# Sequential edits to a nanobody against an ASCH domain-containing protein

The target is an ASCH domain-containing protein from Pseudomonas.

Target sequence: MVAFNFMARFAPSVEDGTKRQTIRAAGKRRPPRRGEQLQLYTGMRTRNCRLLRTAPCKAVYPIAMDLAARRVRVQTGDVMGELDAEEVNHLAQADGFATAADFFEYFAATHGQTFAGHLIEWEV

Starting nanobody: EVQLVESGGGLVQPGGSLRLSCAASGRTFSDYDVAWFRQAPGQEREFVAGISSSGSKTLYADSVRGRFTNSRDNSKNTLYLQMNSLRAEDTAVYYCAAVTDLLFLLSMDPDRWDYWGQGTLVTVSS

Here is the predicted structure of the unmutated complex.
């Protein structure tokens, strides 16, 4: 069982099922695997902690971003591919941002020039 | 719900050509990312070619690049696969698949596709 915390701005869309994915930085812990149960919270480790949804992990894809150049690469199976502008806009909106610019600004503010991690999707 | 029906399969000699069609009915075809997959006996279903809902992005498996051409005609709700320079290893059942709300590059995973046709058999044999 794997828990993820979401900022309050994303909580309504996670709860109602319109946001079905998150992008998380690579760390010491392994990413979740397909079929593992995800617990999706807001306010974790605070008195306002609330469970938004429990859902099985649908897919996990390695993702890399050049945040300065605003380029995104996603690995599906053995294929590493770069997203074009339309796909980047789709990813940003699926992640809960109004524009690709807002998406890159958010990640650059927290991660600097590059990002490596996983795109994690769940079933709704 | 969209329904997909493949046609155009058959027997062809190595080096020959076939054109497959996939007719879509139901929901608006232009909303869908679409792809061809194929499955040879005893093998898993594999990605062949995909095209985004707008038609602006295409992707081909390395094994078919330069030989197959994927195209769509949204006015006819139809996806096409032109297969040239066919080889024995292209023998398979070919499936049309459709999905909305998917990153195009993630389309290579067959478990990510929501709607499938029944398939059309292509046999490449002398």
């Amino acid at each position: 069982m794997v828990a993820f915390n979401f900022m309050a701005r994303f909580a309504p869309s996670v709860e109602d099922g319109t946001k079905r994915q998150t992008i998380r930085a690579a760390g010491k812990r392994r990413p979740p695997r397909r079929g593992e149960q995800l617990q999706l919270y807001t306010g974790m480790r605070t008195r306002n902690c609330r469970l938004l949804r429990t859902a099985p992990c649908k897919a996990v894809y390695p993702i890399a971003m050049d945040l300065a150049a605003r380029r995104v690469r996603v690995q599906t199976g053995d294929v590493m591919g770069e997203l074009d502008a339309e796909e980047v806009n789709h990813l940003a909106q699926a992640d809960g941002f109004a524009t690709a610019a807002d998406f890159f600004e958010y990640f650059a503010a927290t991660h600097g020039q590059t990002f490596a991690g996983h795109l994690i999707e769940w079933e709704v | 719900e969209v329904q997909l029906v493949e046609s155009g399969g058959g027997l062809v000699q190595p080096g020959g050509s076939l054109r497959l069609s996939c007719a879509a009915s139901g929901r608006t075809f232009s909303d869908y990312d679409v792809a061809w997959f194929r499955q040879a006996p005893g093998q898993e279903r594999e990605f062949v070619a995909g095209i985004s809902s707008s038609g602006s992005k295409t992707l081909y498996a390395d094994s078919v690049r330069g030989r197959f051409t994927n195209s769509r005609d949204n006015s006819k709700n139809t996806l096409y696969l032109q297969m040239n320079s066919l080889r024995a290893e292209d023998t398979a059942v070919y499936y049309c698949a459709a999905v909305t709300d998917l990153l195009f590059l993630l389309s290579m995973d067959p478990d990510r596709w929501d709607y499938w046709g029944q398939g059309t058999l292509v046999t490449v044999s002398s």

All structures and outcomes below are computed with a structure prediction model, and none has been confirmed by experiment.

## 1. L105T and D111L

Residues are numbered sequentially along each chain. Both edits fall in CDR3 of the binder: L105T exchanges a greasy side chain for a small polar one, and D111L exchanges an acid for a greasy one. The model cannot place the starting binder reliably on the target, so the contacts of L105 and D111 are unknown. For the L105T/D111L variant, predicted target affinity is lower than that of the starting design, which remains the best design so far. The new pose is equally uncertain. Lost hydrophobicity at 105 or lost charge at 111 could each contribute.

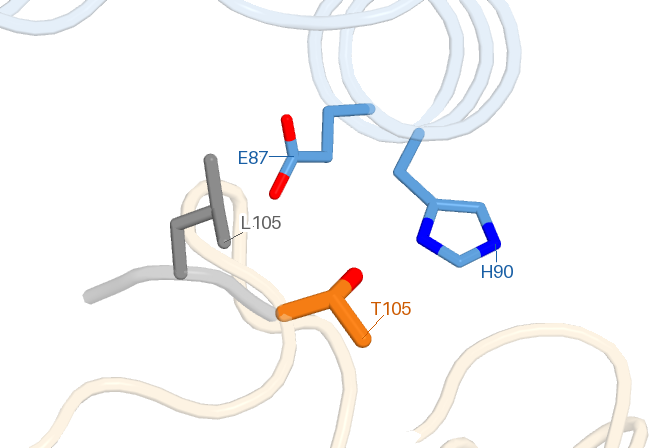
Close-up of L105T with the old binder laid onto the new pose: old side chain gray, new one orange, and target residues E87 and H90 blue. In every panel, a dashed line is a polar contact in that particular model; the text follows the consensus of the predictions, so the two can differ.

## 2. F104N and M108V

F104N replaces an aromatic CDR3 residue with a polar amide, and M108V shortens a hydrophobic one. Neither old residue has a contact that can be read with confidence. As a result of F104N and M108V, affinity toward the target is predicted to be lost, and the edits are dropped. The variant's own pose is no clearer. The switch from aromatic to polar at 104 is a plausible cause, though the pair is not separated.

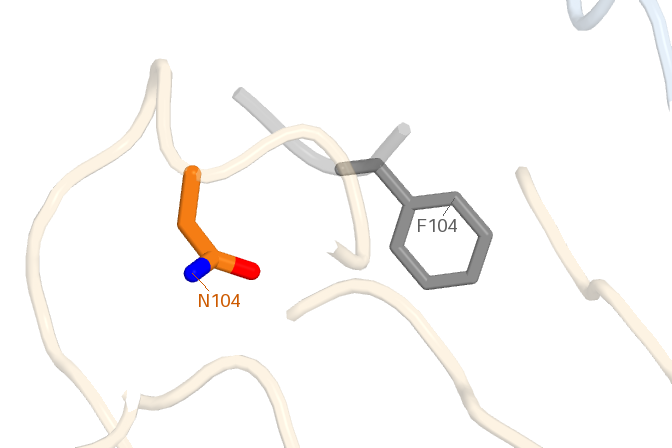
Close-up of F104N with the old binder laid onto the new pose; no target residue lies close enough to be drawn.

## 3. S56T and L105I

S56T adds a methyl group in CDR2, and L105I exchanges one aliphatic side chain for another of equal size. What S56 and L105 touch beforehand remains unresolved. The interaction between the target and the S56T/L105I variant is predicted to be unaffected, and the best design so far is kept. No trustworthy contacts emerge afterwards either. Both edits are conservative in size and polarity, which probably explains the small effect.

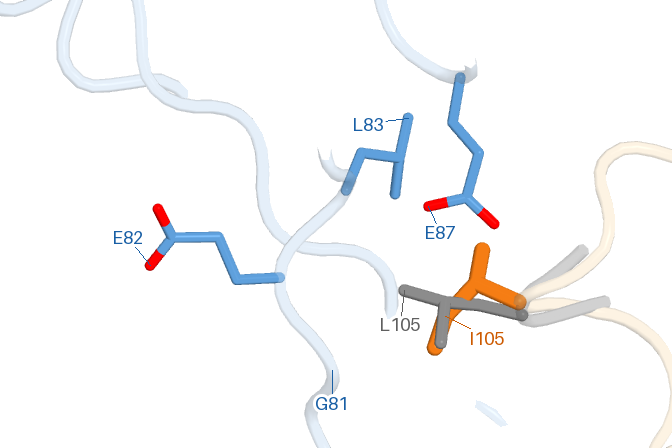
Close-up of L105I beside target residues G81, E82, L83 and E87.

## 4. L103Q and L105D

Two CDR3 leucines change together, L103 to a polar amide and L105 to an acid. The model offers no firm contacts for either leucine. One would expect the L103Q/L105D variant to bind the target more weakly than the best design so far, which therefore stands. The new placement is also unreliable. Removing two hydrophobic side chains, one in favor of a negative charge, likely costs buried greasy surface.

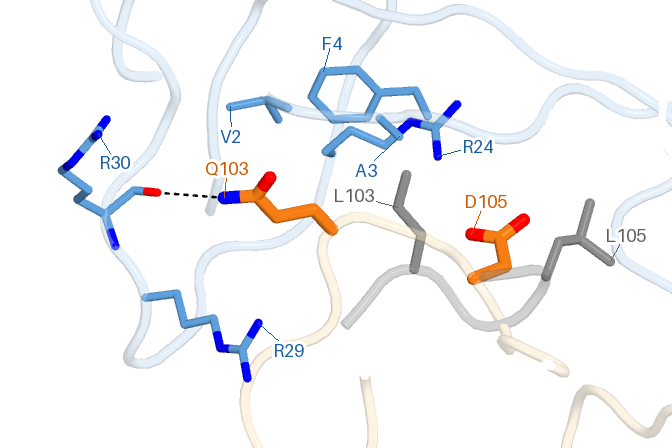
Close-up of L105D and L103Q with the old binder laid onto the new pose, near target residues V2, A3, F4, R24, R29 and R30.

## 5. S56G and R112D

S56G strips a small side chain from CDR2, while R112D reverses a charge in CDR3. The partners of S56 and R112 cannot be assigned. For the S56G/R112D variant, predicted target affinity is lower than that of the best design so far, and neither edit is carried forward. The contacts remain undefined after the change. The charge reversal is the more drastic step, so it is the likelier source of the loss.

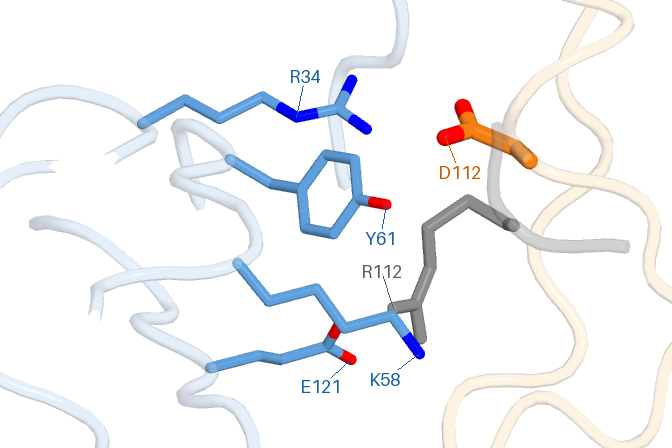
Close-up of R112D beside target residues R34, K58, Y61 and E121.

## 6. S52N and L105S

S52N enlarges a polar CDR2 residue, and L105S puts a small hydroxyl side chain where CDR3 has leucine. Here too, the old contacts are not known. As a result of S52N and L105S, affinity is predicted to be lost, and the best design so far is unchanged. The variant gains no dependable pose. A polar replacement at 105 again accompanies a loss, which suggests that this position needs a greasy side chain.

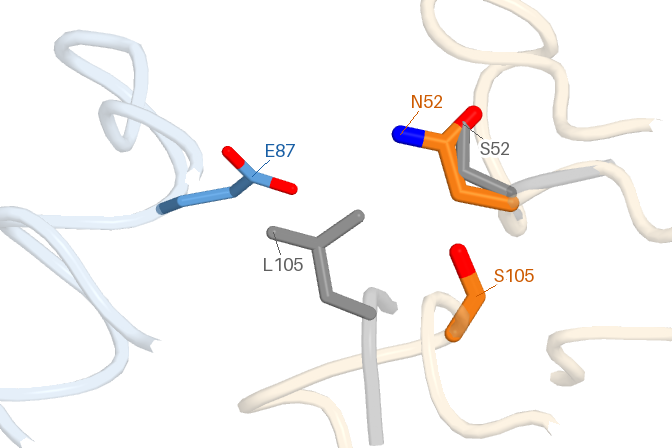
Close-up of L105S and S52N with the old binder laid onto the new pose, near target residue E87.

## 7. F104L and L105V

F104L trades an aromatic side chain for an aliphatic one, and L105V trims its neighbor by one carbon. Neither has an established contact. The interaction between the target and the F104L/L105V variant is predicted to be unaffected, so the edits are not adopted. The pose is still too uncertain to interpret. Both positions stay hydrophobic, which may be why little changes.

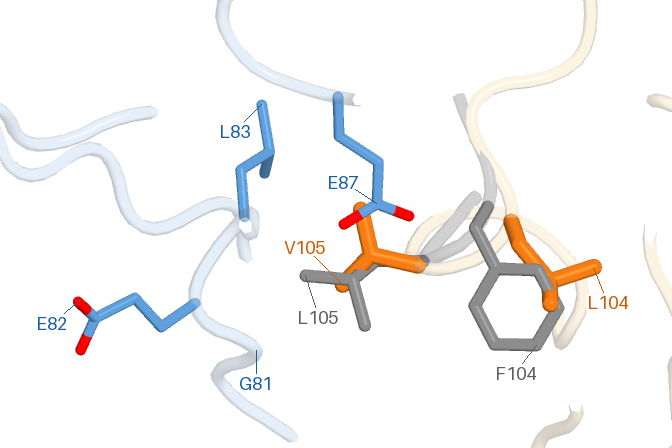
Close-up of L105V and F104L beside target residues G81, E82, L83 and E87.

## 8. L103D and D111T

L103D introduces an acid into CDR3, and D111T removes one. The surroundings of L103 and D111 are still unresolved. One would expect the L103D/D111T variant to bind the target more weakly than the best design so far, which is retained. No clear contacts appear. Position 103 may disfavor polar side chains, and position 111 may miss its negative charge; the pair does not say which matters more.

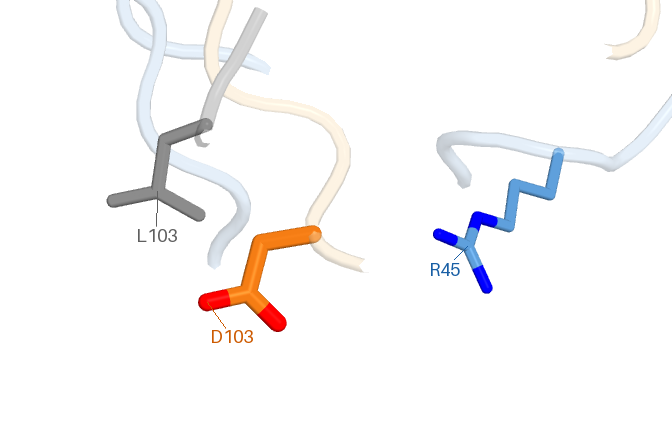
Close-up of L103D with the old binder laid onto the new pose, near target residue R45.

## 9. D109L and R112N

Both edits remove charge from CDR3: D109 becomes leucine and R112 becomes asparagine. No contact of either residue is securely modelled. For the D109L/R112N variant, predicted target affinity is lower than that of the best design so far, and both edits are discarded. The new contacts are equally unsettled. Lost charge is a reasonable suspect, without showing which residue dominates.

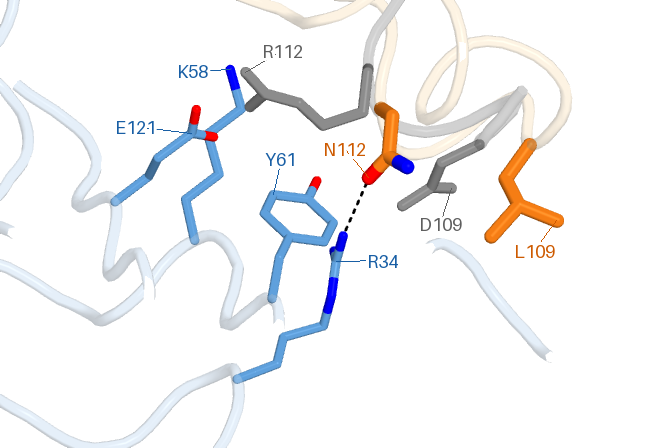
Close-up of R112N and D109L beside target residues R34, K58, Y61 and E121.

## 10. S53N and L105G

S53N enlarges a polar CDR2 side chain, while L105G deletes the leucine side chain in CDR3. Their earlier contacts are undetermined. As a result of S53N and L105G, affinity is predicted to be lost, and the best design so far holds its place. The variant's pose is no more certain. Glycine offers no greasy surface at 105, which probably hurts, though S53N could also contribute.

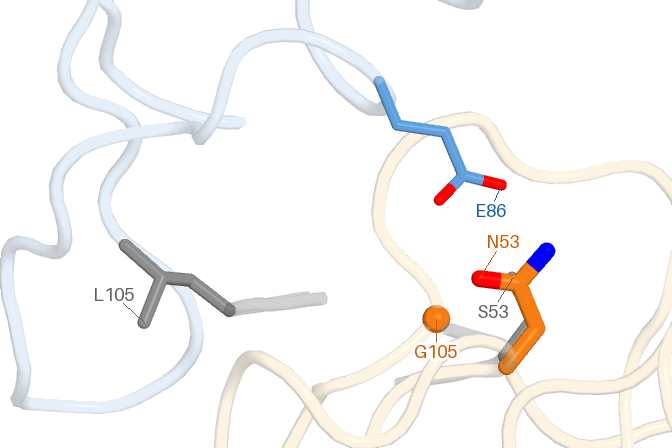
Close-up of L105G and S53N with the old binder laid onto the new pose, near target residue E86.

## 11. S52N and S56G

This pair lies entirely in CDR2, with one side chain enlarged and the other removed. Neither serine has a known partner. The interaction between the target and the S52N/S56G variant is predicted to be unaffected, and the best design so far is left as it is. The contacts stay unclear. Since these two edits are tolerated together, the losses with S56G/R112D and S52N/L105S more likely stem from their CDR3 members.

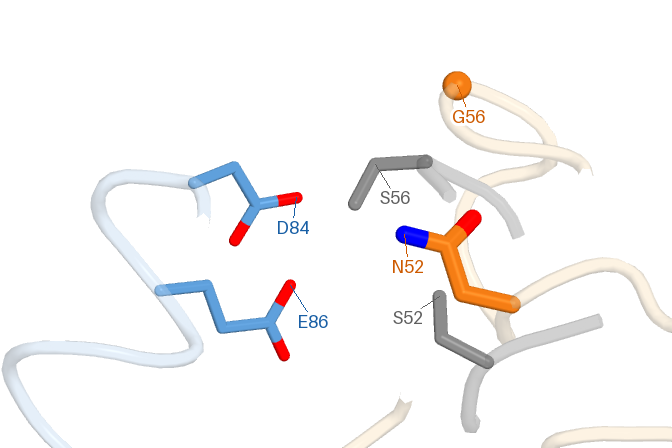
Close-up of S56G and S52N beside target residues D84 and E86.

## 12. F104S and R112I

F104S replaces an aromatic side chain with a small polar one, and R112I replaces a positive charge with an aliphatic group. The contacts of both old residues remain open. One would expect the F104S/R112I variant to bind the target more weakly than the best design so far, which is kept. Its pose is also doubtful. Loss of hydrophobicity at 104 and of charge at 112 are both plausible causes.

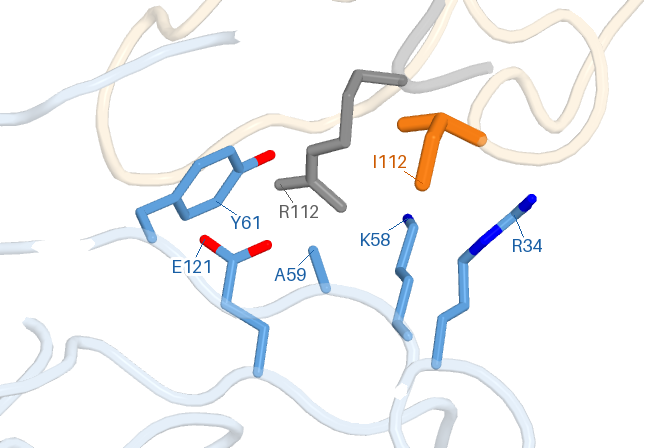
Close-up of R112I beside target residues R34, K58, A59, Y61 and E121.

## 13. K57L and D111M

Two charges give way to hydrophobic side chains, K57 in CDR2 and D111 in CDR3. Neither charge has an identified partner. For the K57L/D111M variant, predicted target affinity is lower than that of the best design so far, and the edits go no further. No reliable interface forms. The shared loss of charge is the simplest explanation.

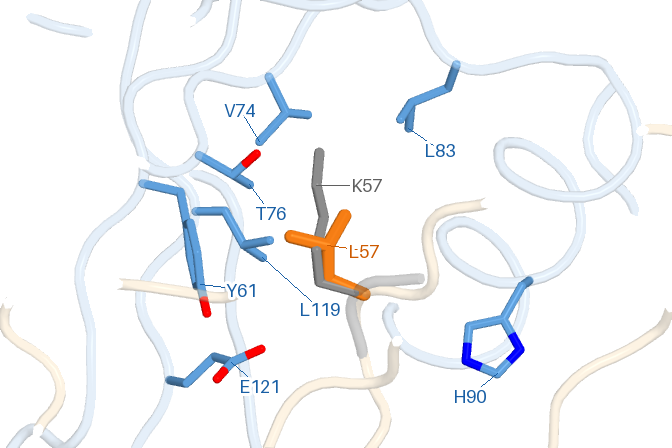
Close-up of K57L with the old binder laid onto the new pose, near target residues Y61, V74, T76, L83, H90, L119 and E121.

## 14. M108A and W113A

Two large CDR3 side chains, M108 and W113, are cut back to alanine. What they touch beforehand is unknown. As a result of M108A and W113A, affinity is predicted to be gained by a wide margin, and this variant becomes the best design so far. A108 now rests against the target's T76, while A113 makes no lasting contact. Relief of crowding is one possible reason, but without a dependable earlier pose it cannot be checked.

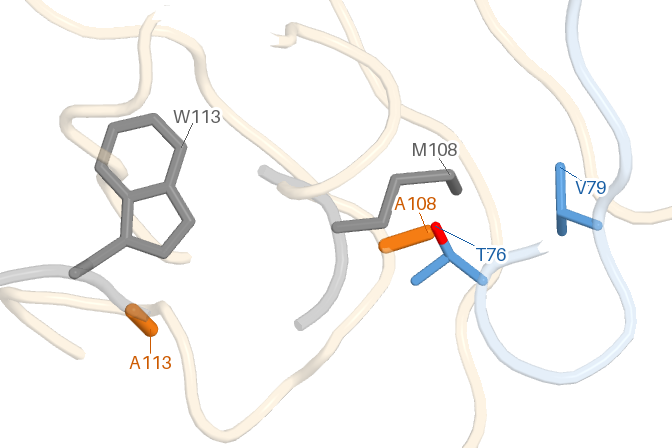
Close-up of M108A and W113A beside target residues T76 and V79.

## 15. F104V and L105I

The interface can now be read. The backbone of F104 hydrogen-bonds to the target's E87; L105 packs against V74 and G81, and its backbone hydrogen-bonds to T76. F104V shortens the first side chain and L105I reshapes the second. The interaction between the target and the F104V/L105I variant is predicted to benefit, and both edits are carried forward. Both backbone bonds persist, and I105 now packs against V74, T76, V79, M80 and G81. A108 also reaches V79, while K57 exchanges its salt bridge with D84 for a hydrogen bond to the backbone of E82 and packing against E87. The broader greasy contact at 105 probably helps.

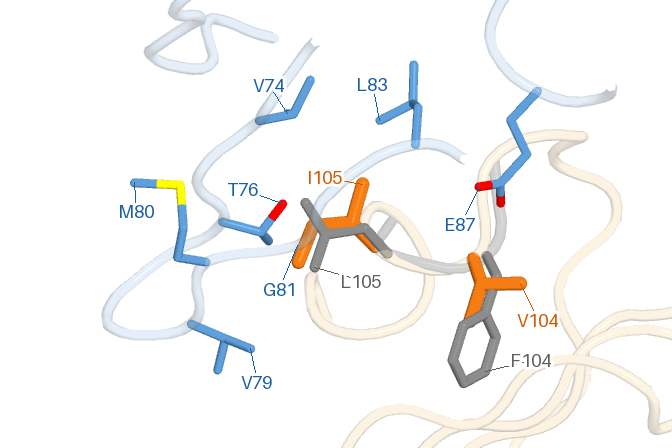
Close-up of L105I and F104V beside target residues V74, T76, V79, M80, G81, L83 and E87.

## 16. L103H and L106K

L103 packs against the target's L83 and E87, and L106 against Y61. L103H brings in a polar ring and L106K a positive charge. One would expect the L103H/L106K variant to bind the target far more weakly than the best design so far, which stays in place. Yet H103 keeps both contacts and adds a hydrogen bond to the backbone of E87, and K106 keeps Y61 and adds a salt bridge with E121. The contacts therefore do not explain the loss; a cost for burying polar groups is only a possibility.

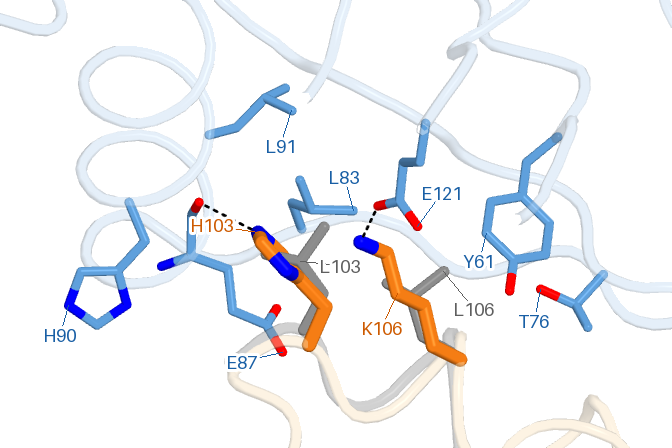
Close-up of L103H and L106K beside target residues Y61, T76, L83, E87, H90, L91 and E121.

## 17. L102Y and V104F

L102 packs against the target's H90, and V104 contributes a backbone hydrogen bond to E87. L102Y introduces an aromatic ring, while V104F restores the starting residue. For the L102Y/V104F variant, predicted target affinity is higher than that of the best design so far, and it takes over that role. Y102 touches both H90 and L91, and F104 keeps the backbone bond. K57 regains its salt bridge with D84 but loses its contacts with E82 and E87, and A108 no longer reaches V79. The larger aromatic surface at 102 may help, although V104F is not tested apart from it.

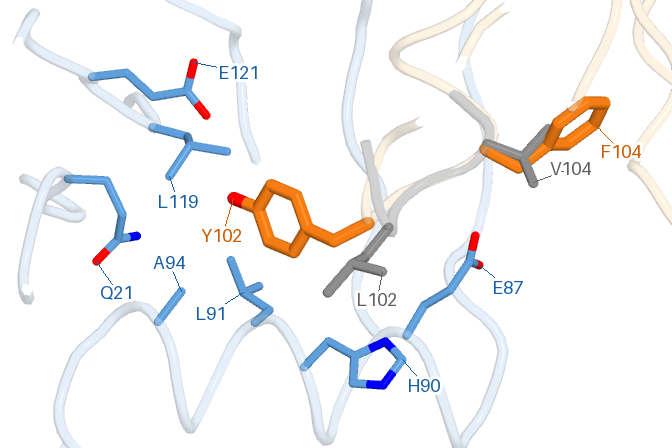
Close-up of L102Y and V104F beside target residues Q21, E87, H90, L91, A94, L119 and E121.

## The overall best design

The variant from trial 17 is the overall best, with predicted affinity far above that of the start. It differs from the start by L102Y, L105I, M108A and W113A.

Final nanobody: EVQLVESGGGLVQPGGSLRLSCAASGRTFSDYDVAWFRQAPGQEREFVAGISSSGSKTLYADSVRGRFTNSRDNSKNTLYLQMNSLRAEDTAVYYCAAVTDYLFILSADPDRADYWGQGTLVTVSS

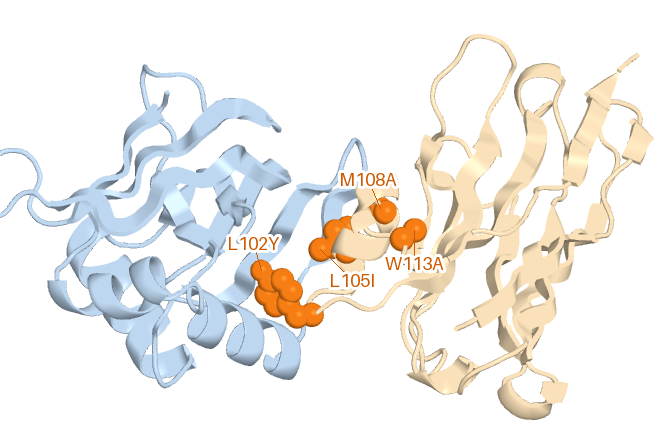
The whole final complex, with the target pale blue, the binder pale orange, and the side chains that differ from the start shown as orange spheres.

## What this target wants from a binder

The predictions favor a CDR3 with a greasy center flanked by charge. Position 105 carries the clearest lesson: isoleucine, leucine and valine are tolerated or better, whereas every variant with threonine, serine, aspartate or glycine there is predicted to be worse. In the final model I105 fills a patch formed by the target's V74, T76, V79, M80 and G81, with the binder's F47 and L59 also touching V79. Position 104 likewise favors hydrophobic side chains over asparagine or serine, while its backbone bonds to E87.

Leucine is best kept at 103 and 106, where it meets L83 and E87, and Y61, respectively; polar replacements at these positions appear only in losing pairs. An aromatic residue at 102 suits H90 and L91, and alanine at 108 fits beside T76, though both gains come from paired edits.

Charge matters around this center. In the final model D109 and D111 form salt bridges with the target's R34, R112 pairs with E121 despite nearby K58, and K57 pairs with D84 and E87. Every edit that removes one of these charges belongs to a variant predicted to be weaker, so the predictions favor keeping all four. They also advise against bulk at 108 and 113 together, without showing which alanine matters more. Small changes at 52 and 56 in CDR2 seem to make little difference.